A nanobody against the OCT domain of Obg

The starting design is a nanobody (VHH) modelled against the OCT domain of the GTPase Obg from Mesoplasma florum, with its CDR3 lying along a target strand. All structures and outcomes here are computed predictions, untested by experiment. Numbering runs sequentially along each chain, not by an antibody scheme.

Target: RLEEDEEDIQIINKGNGRWEVAGDTIYKIYQKFPITTDDNLLLFNEKLKKSGVYDMLRERGVGAGDIVKVFEYELEWMD

Starting binder: QVQLQESGGGLVQAGGSLRLSCAGSGRTSLIVVRAWFRQAPGKEREFVSSIRTSGDTTVYRDSVKGRFTIARDNAANAVYLQMNSLKPEDTAVYYCAAQSRSVLNPYWGQGTQVTVSS

Predicted structure:
Amino acid sequence: RLEEDEEDIQIINKGNGRWEVAGDTIYKIYQKFPITTDDNLLLFNEKLKKSGVYDMLRERGVGAGDIVKVFEYELEWMD
Amino acid sequence: QVQLQESGGGLVQAGGSLRLSCAGSGRTSLIVVRAWFRQAPGKEREFVSSIRTSGDTTVYRDSVKGRFTIARDNAANAVYLQMNSLKPEDTAVYYCAAQSRSVLNPYWGQGTQVTVSS
Repeated sequence: RLEEDEEDIQIINKGNGRWEVAGDTIYKIYQKFPITTDDNLLLFNEKLKKSGVYDMLRERGVGAGDIVKVFEYELEWMD
Repeated sequence: QVQLQESGGGLVQAGGSLRLSCAGSGRTSLIVVRAWFRQAPGKEREFVSSIRTSGDTTVYRDSVKGRFTIARDNAANAVYLQMNSLKPEDTAVYYCAAQSRSVLNPYWGQGTQVTVSS
């Protein structure tokens, strides 16, 4: 059970509408598409979706207006 | 928030041309990239082209380079995709997208069907 927190994708519910997304899969996407440029942000997010992160967030109850932290960036979730 | 509406899809013979439009409305000031994606039946949605909302930096998937041109009209809050030399494999629902600097998931339009007959 707790081994699933060590999977390639880690989703942490910090409470009060705050989430963190981390893990080796996320790091590898960031290396290809560093979100320091606007073009890469869109492509990063497309890859994040394809990896299943969006579905995992929805399954765990993310809602509109929640804040998702990805590395040093805090981004609003909108449905 | 941001609303996007595509138009300009339709049926066209191979070798033909279409111009897609994507009108944007709402709070667009934080949008940094506008883009086109497409999805054929039974396939995953795939990137087609993008353009920054400032400057003229554009990106294209390799299979459309030289045939498709993305452009923006800031005054109309619109983005266009000029599609030339269309092929049957370009058949798909085309979606426009907008990426905010402050919002994780992109905004999406409802899609417009493009069908290229041989």

In CDR3, L104 nestles among the target's V68, L75 and W77, while Q99 hydrogen-bonds to the target's N45. The binder's R52 and R101 form salt bridges with the target's D39 and D38, and its V33, F37 and P106 cover the target's L42. Every mutation below is in the binder.

Is S50L/V103L/L104A a predicted improvement or a regression from the starting design? A regression, so it is dropped. The mutant has no reliable placement. S50 had no steady contact and V103 touched the target's E76 and M78. Shrinking L104 could empty its hydrophobic pocket, but the mutations cannot be judged separately.

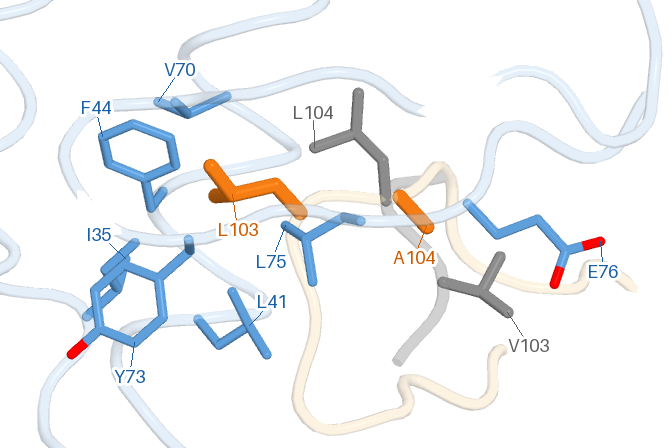
V103L and L104A overlaid on the earlier pose near the target's L41, Y73, L75 and E76, with old side chains gray, new ones orange and target residues blue. In every panel, a dashed line is a polar contact in that particular model; only those that persist from model to model count as bonds in the text.

Does S100A raise, lower or preserve predicted binding? It raises it, and becomes the running best. This CDR3 position only grazes the target's L41 before and after, though the binder's L104 now also reaches the target's Y54. Alanine may help indirectly, by settling the loop.

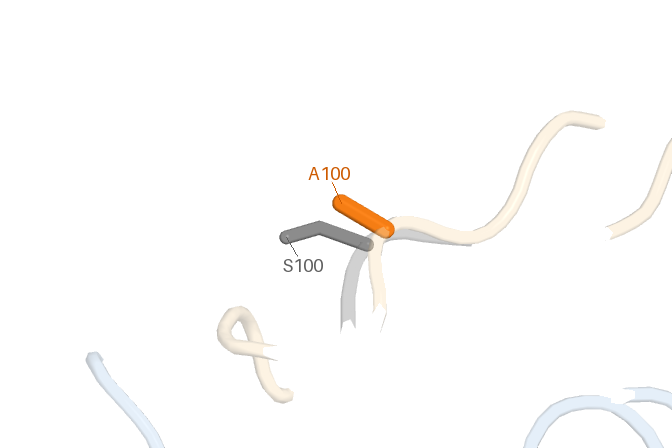
S100A, with no target residue close enough to be drawn.

Is V33I/R52S/Q99G modelled as a tighter or a looser binder than the running best? Far looser, with no dependable pose, and it is discarded. It alters the residue against the target's D38, removes the salt bridge to D39 and deletes the side chain that met L41, L42 and N45. Any of these could contribute.

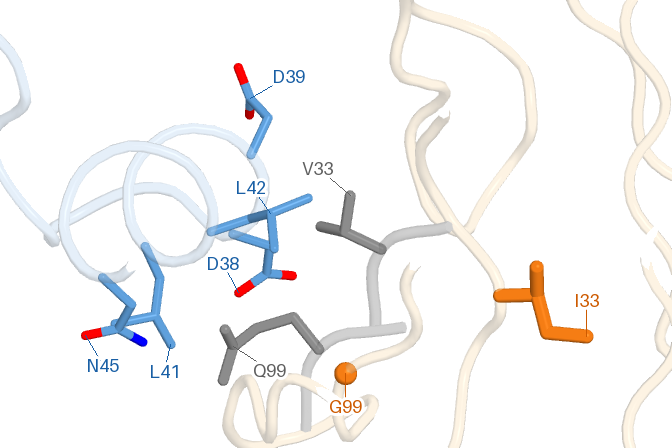
V33I and Q99G overlaid on the earlier pose near the target's D38, D39, L42 and N45.

With R52P, is predicted binding increased, decreased or unchanged? Decreased, so R52 stays. Proline in CDR2 only brushes the target's D39, where arginine formed a salt bridge, and the binder's E44 loses its pairing with the target's K50. Lost charge pairing is a likely cause, though proline also constrains the backbone.

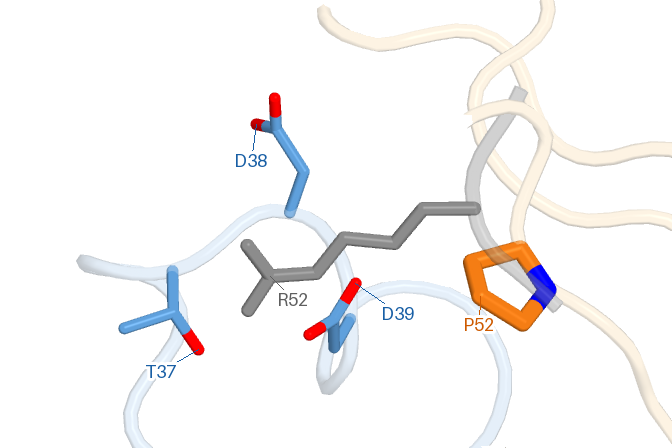
R52P beside the target's T37, D38 and D39.

Is L104F an improvement or a regression in modelled binding? Neither; it performs on par, and leucine is kept. The ring preserves leucine's contacts and backbone hydrogen bonds while also reaching the target's L48 and V70. The pocket seems to accept the extra bulk without rewarding it.

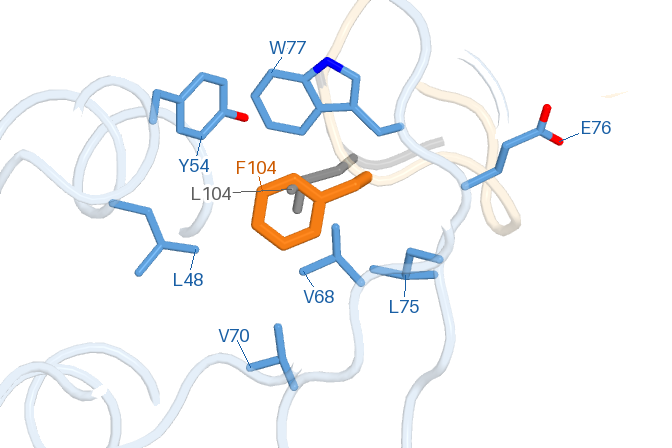
L104F among the target's L48, Y54, V68, V70, L75 and W77.

Is V33T/A100G/N105K expected to raise, lower or preserve binding? It lowers it sharply and is set aside. V33 sat against the target's D38, A100 near L41, and N105 against W77 and M78, hydrogen-bonding to the latter's backbone. Glycine may loosen CDR3, and lysine may suit that greasy surface poorly, but without a trustworthy pose the cause stays open.

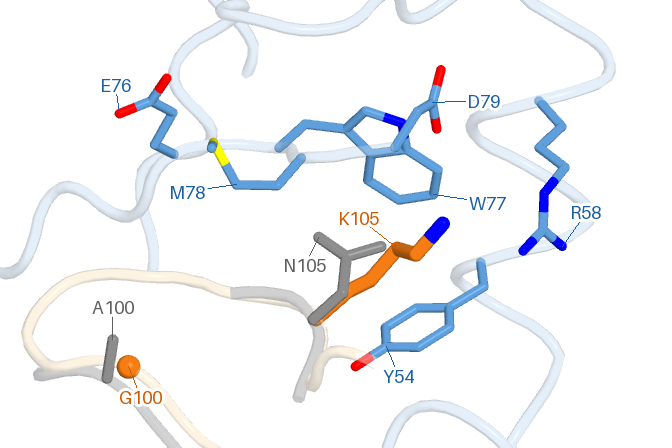
N105K and A100G with the target's Y54, W77, M78 and D79.

Is V33Y predicted to bind more tightly or more loosely? Much more loosely, so it is not kept. This CDR1 mutation alone leaves the binder without a settled placement. Valine fitted against the target's D38, and a large, rigid ring probably lacks room there.

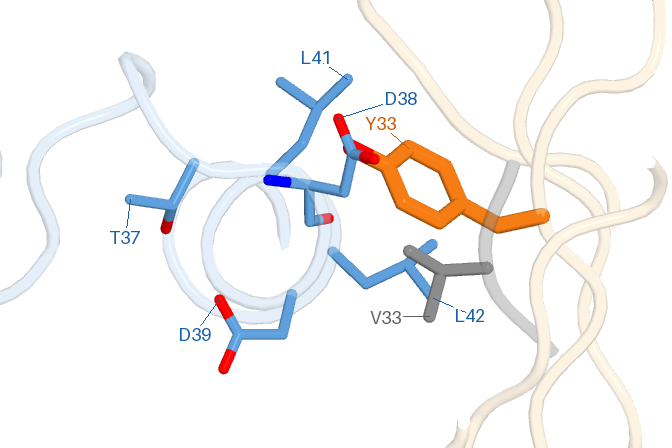
V33Y near the target's D38, D39, L41 and L42.

Under L30R, is computed binding increased, decreased or unchanged? Increased, making this the running best. Neither side chain steadily touches the target from this CDR1 position, so direct contacts do not explain the gain. Elsewhere, the binder's F37 reaches the target's L43, and L104 adds a hydrogen bond, involving backbone, with the target's Y54.

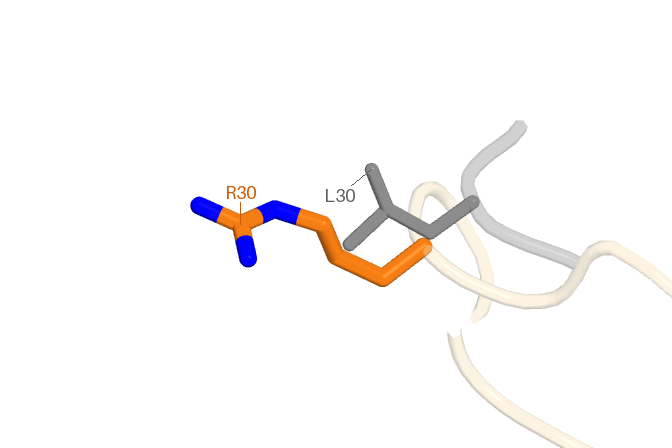
L30R, with no target residue near enough to be shown.

Does V103I/L104H/N105L improve on the running best or regress? It is a predicted improvement, and all three mutations carry forward. CDR3 shifts along the target. Where V103 only touched M78, I103 takes over the L48, Y54, L75 and W77 pocket from L104 and pairs backbone to backbone with E76 and M78.

H104 lies instead against the target's M78 and D79, hydrogen-bonding to the D79 backbone. L105 rests on K49 and Y54, giving up asparagine's hold on W77 and M78. The binder's R30 now reaches M78 too. The rearrangement plausibly explains the gain, but no one mutation can claim it.

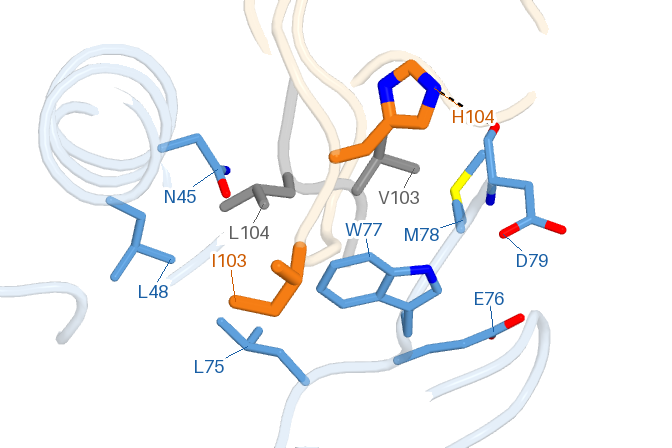
L104H and V103I, with the old binder overlaid on the new pose, near the target's L48, L75, W77, M78 and D79.

Does R30Y/Q99R/L105F raise, lower or preserve modelled binding? It lowers it greatly and is dropped, with no clear pose to inspect. Tyrosine cannot keep the salt bridge R30 now makes with the target's E76. Arginine may crowd Q99's place by the target's L41, L42 and N45, while phenylalanine adds bulk at K49 and Y54. Their shares in the loss are unknown.

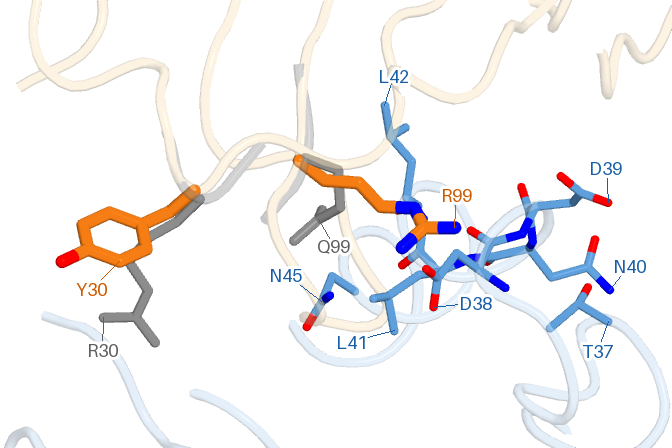
Q99R and R30Y overlaid on the earlier pose near the target's D38, L41, L42 and N45.

Is R30Y/R101L/L105M a tighter or a looser binder in the prediction? Far looser, so the running best stands. The arginines that paired with the target's E76 and D38 are gone, and a more flexible side chain replaces leucine at K49 and Y54. Lost charge complementarity could explain the uncertain placement, though no mutation is isolated.

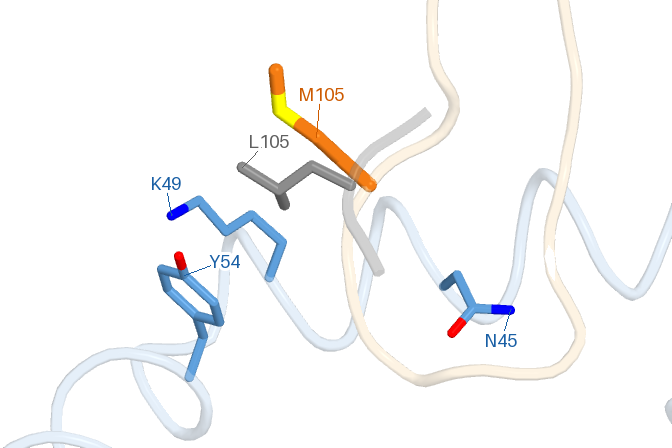
L105M near the target's N45, K49 and Y54.

Is predicted binding increased, decreased or unchanged by V33L? Increased, and the mutation is kept. The contact moves from the target's D38 to D39. Leucine branches farther from the backbone than valine, which may give it useful reach without tyrosine's bulk.

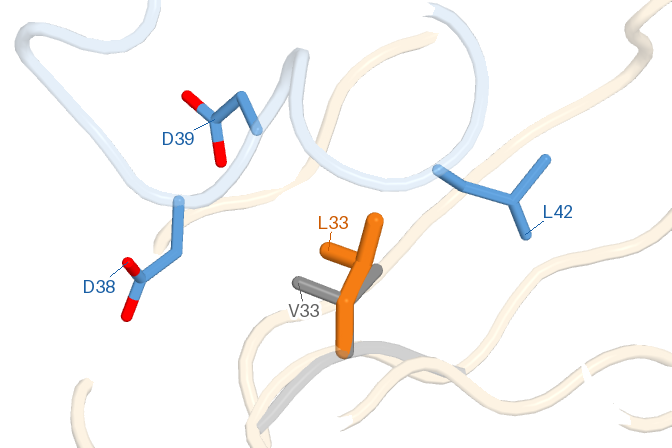
V33L beside the target's D38, D39 and L42.

For computed binding, is H104F an improvement or a regression? A large regression, so histidine stays. Phenylalanine still touches the target's M78 but cannot hydrogen-bond to the D79 backbone. The binder's I103 also loses its backbone pairing with M78, and Q99 loosens against the target's N45. Phenylalanine was tolerated when this position filled the pocket; outside it, the nonpolar ring seems to disturb the loop.

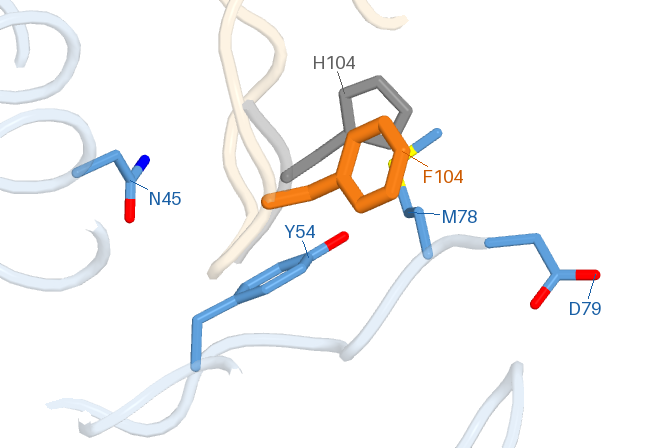
H104F with the target's N45, Y54, M78 and D79.

Should S102A raise, lower or preserve binding? It is predicted to raise it greatly, and joins the running best. Both residues touch the target's M78 and share a backbone-mediated hydrogen bond with N45. The binder's R101 gains a bond to the target's I35 backbone, and L105 gains one with D79. H104 loses its own bond to D79, so that bond appears dispensable. Shedding a hydroxyl beside methionine may let the loop seat better.

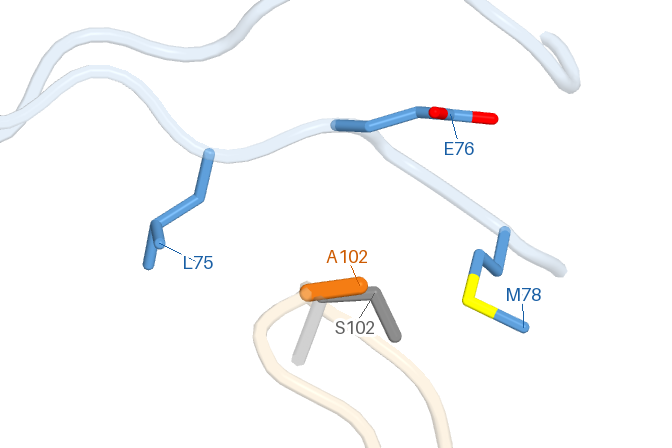
S102A near the target's L75, E76 and M78.

Is L105F expected to bind more tightly or more loosely? More loosely, so leucine remains. The ring still touches the target's K49 but no longer nestles against Y54, although it and H104 gain backbone-mediated bonds there. The bond with the target's D79 disappears, as does R101's bond to the target's I35. The extra bulk may nudge CDR3 out of place.

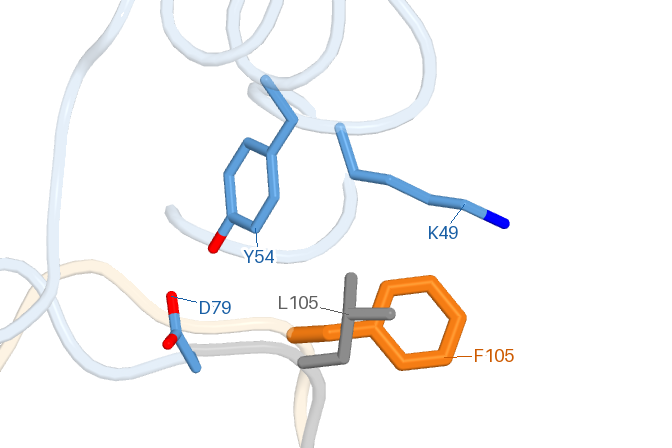
L105F beside the target's K49, Y54 and D79.

With T57D, is modelled binding increased, decreased or unchanged? Essentially unchanged, and threonine is retained. It only skimmed the target's D39 from CDR2, and aspartate makes no steady contact, so the added charge probably sits too far out to matter.

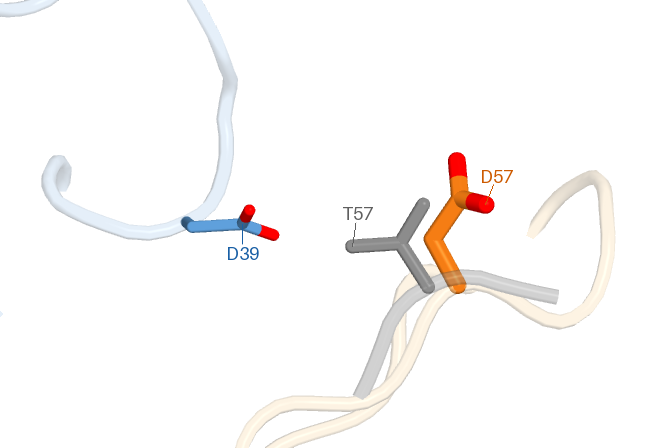
T57D near the target's D39.

The best design carries L30R/V33L/S100A/S102A/V103I/L104H/N105L. It has a confidently modelled interface and is predicted to bind far better than the start.

Final binder: QVQLQESGGGLVQAGGSLRLSCAGSGRTSRIVLRAWFRQAPGKEREFVSSIRTSGDTTVYRDSVKGRFTIARDNAANAVYLQMNSLKPEDTAVYYCAAQARAIHLPYWGQGTQVTVSS

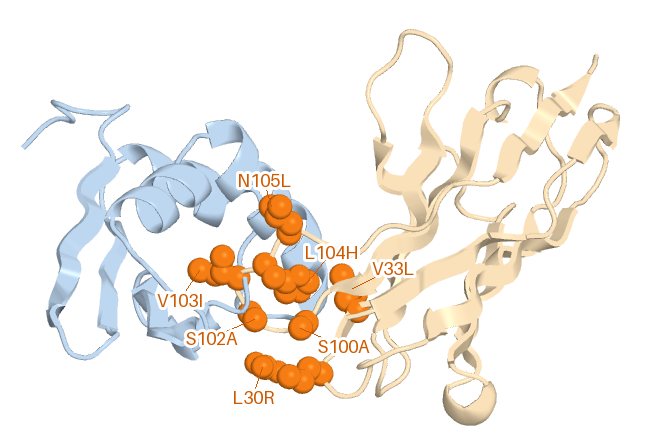
The final complex, with the target pale blue, the binder pale orange and side chains that differ from the start as orange spheres.

The predictions favor a hydrophobic CDR3 side chain, here I103, in the target's pocket of L48, Y54, V68, L75 and W77, with backbone pairing to E76 and M78. Around that anchor they favor alanine at binder positions 100 and 102, histidine at 104 and leucine at 105. The target's helical face around L42 is covered by the binder's F37, Q99, P106 and W108.

The acidic residues appear to want arginines: the binder's R30, R52 and R101 meet the target's E76, D39 and D38, with R52 and R30 tested singly. Leucine suits binder position 33, next to the target's D39. The predictions argue against proline at 52, tyrosine at 33 and, once I103 holds the pocket, phenylalanine at 104 or 105.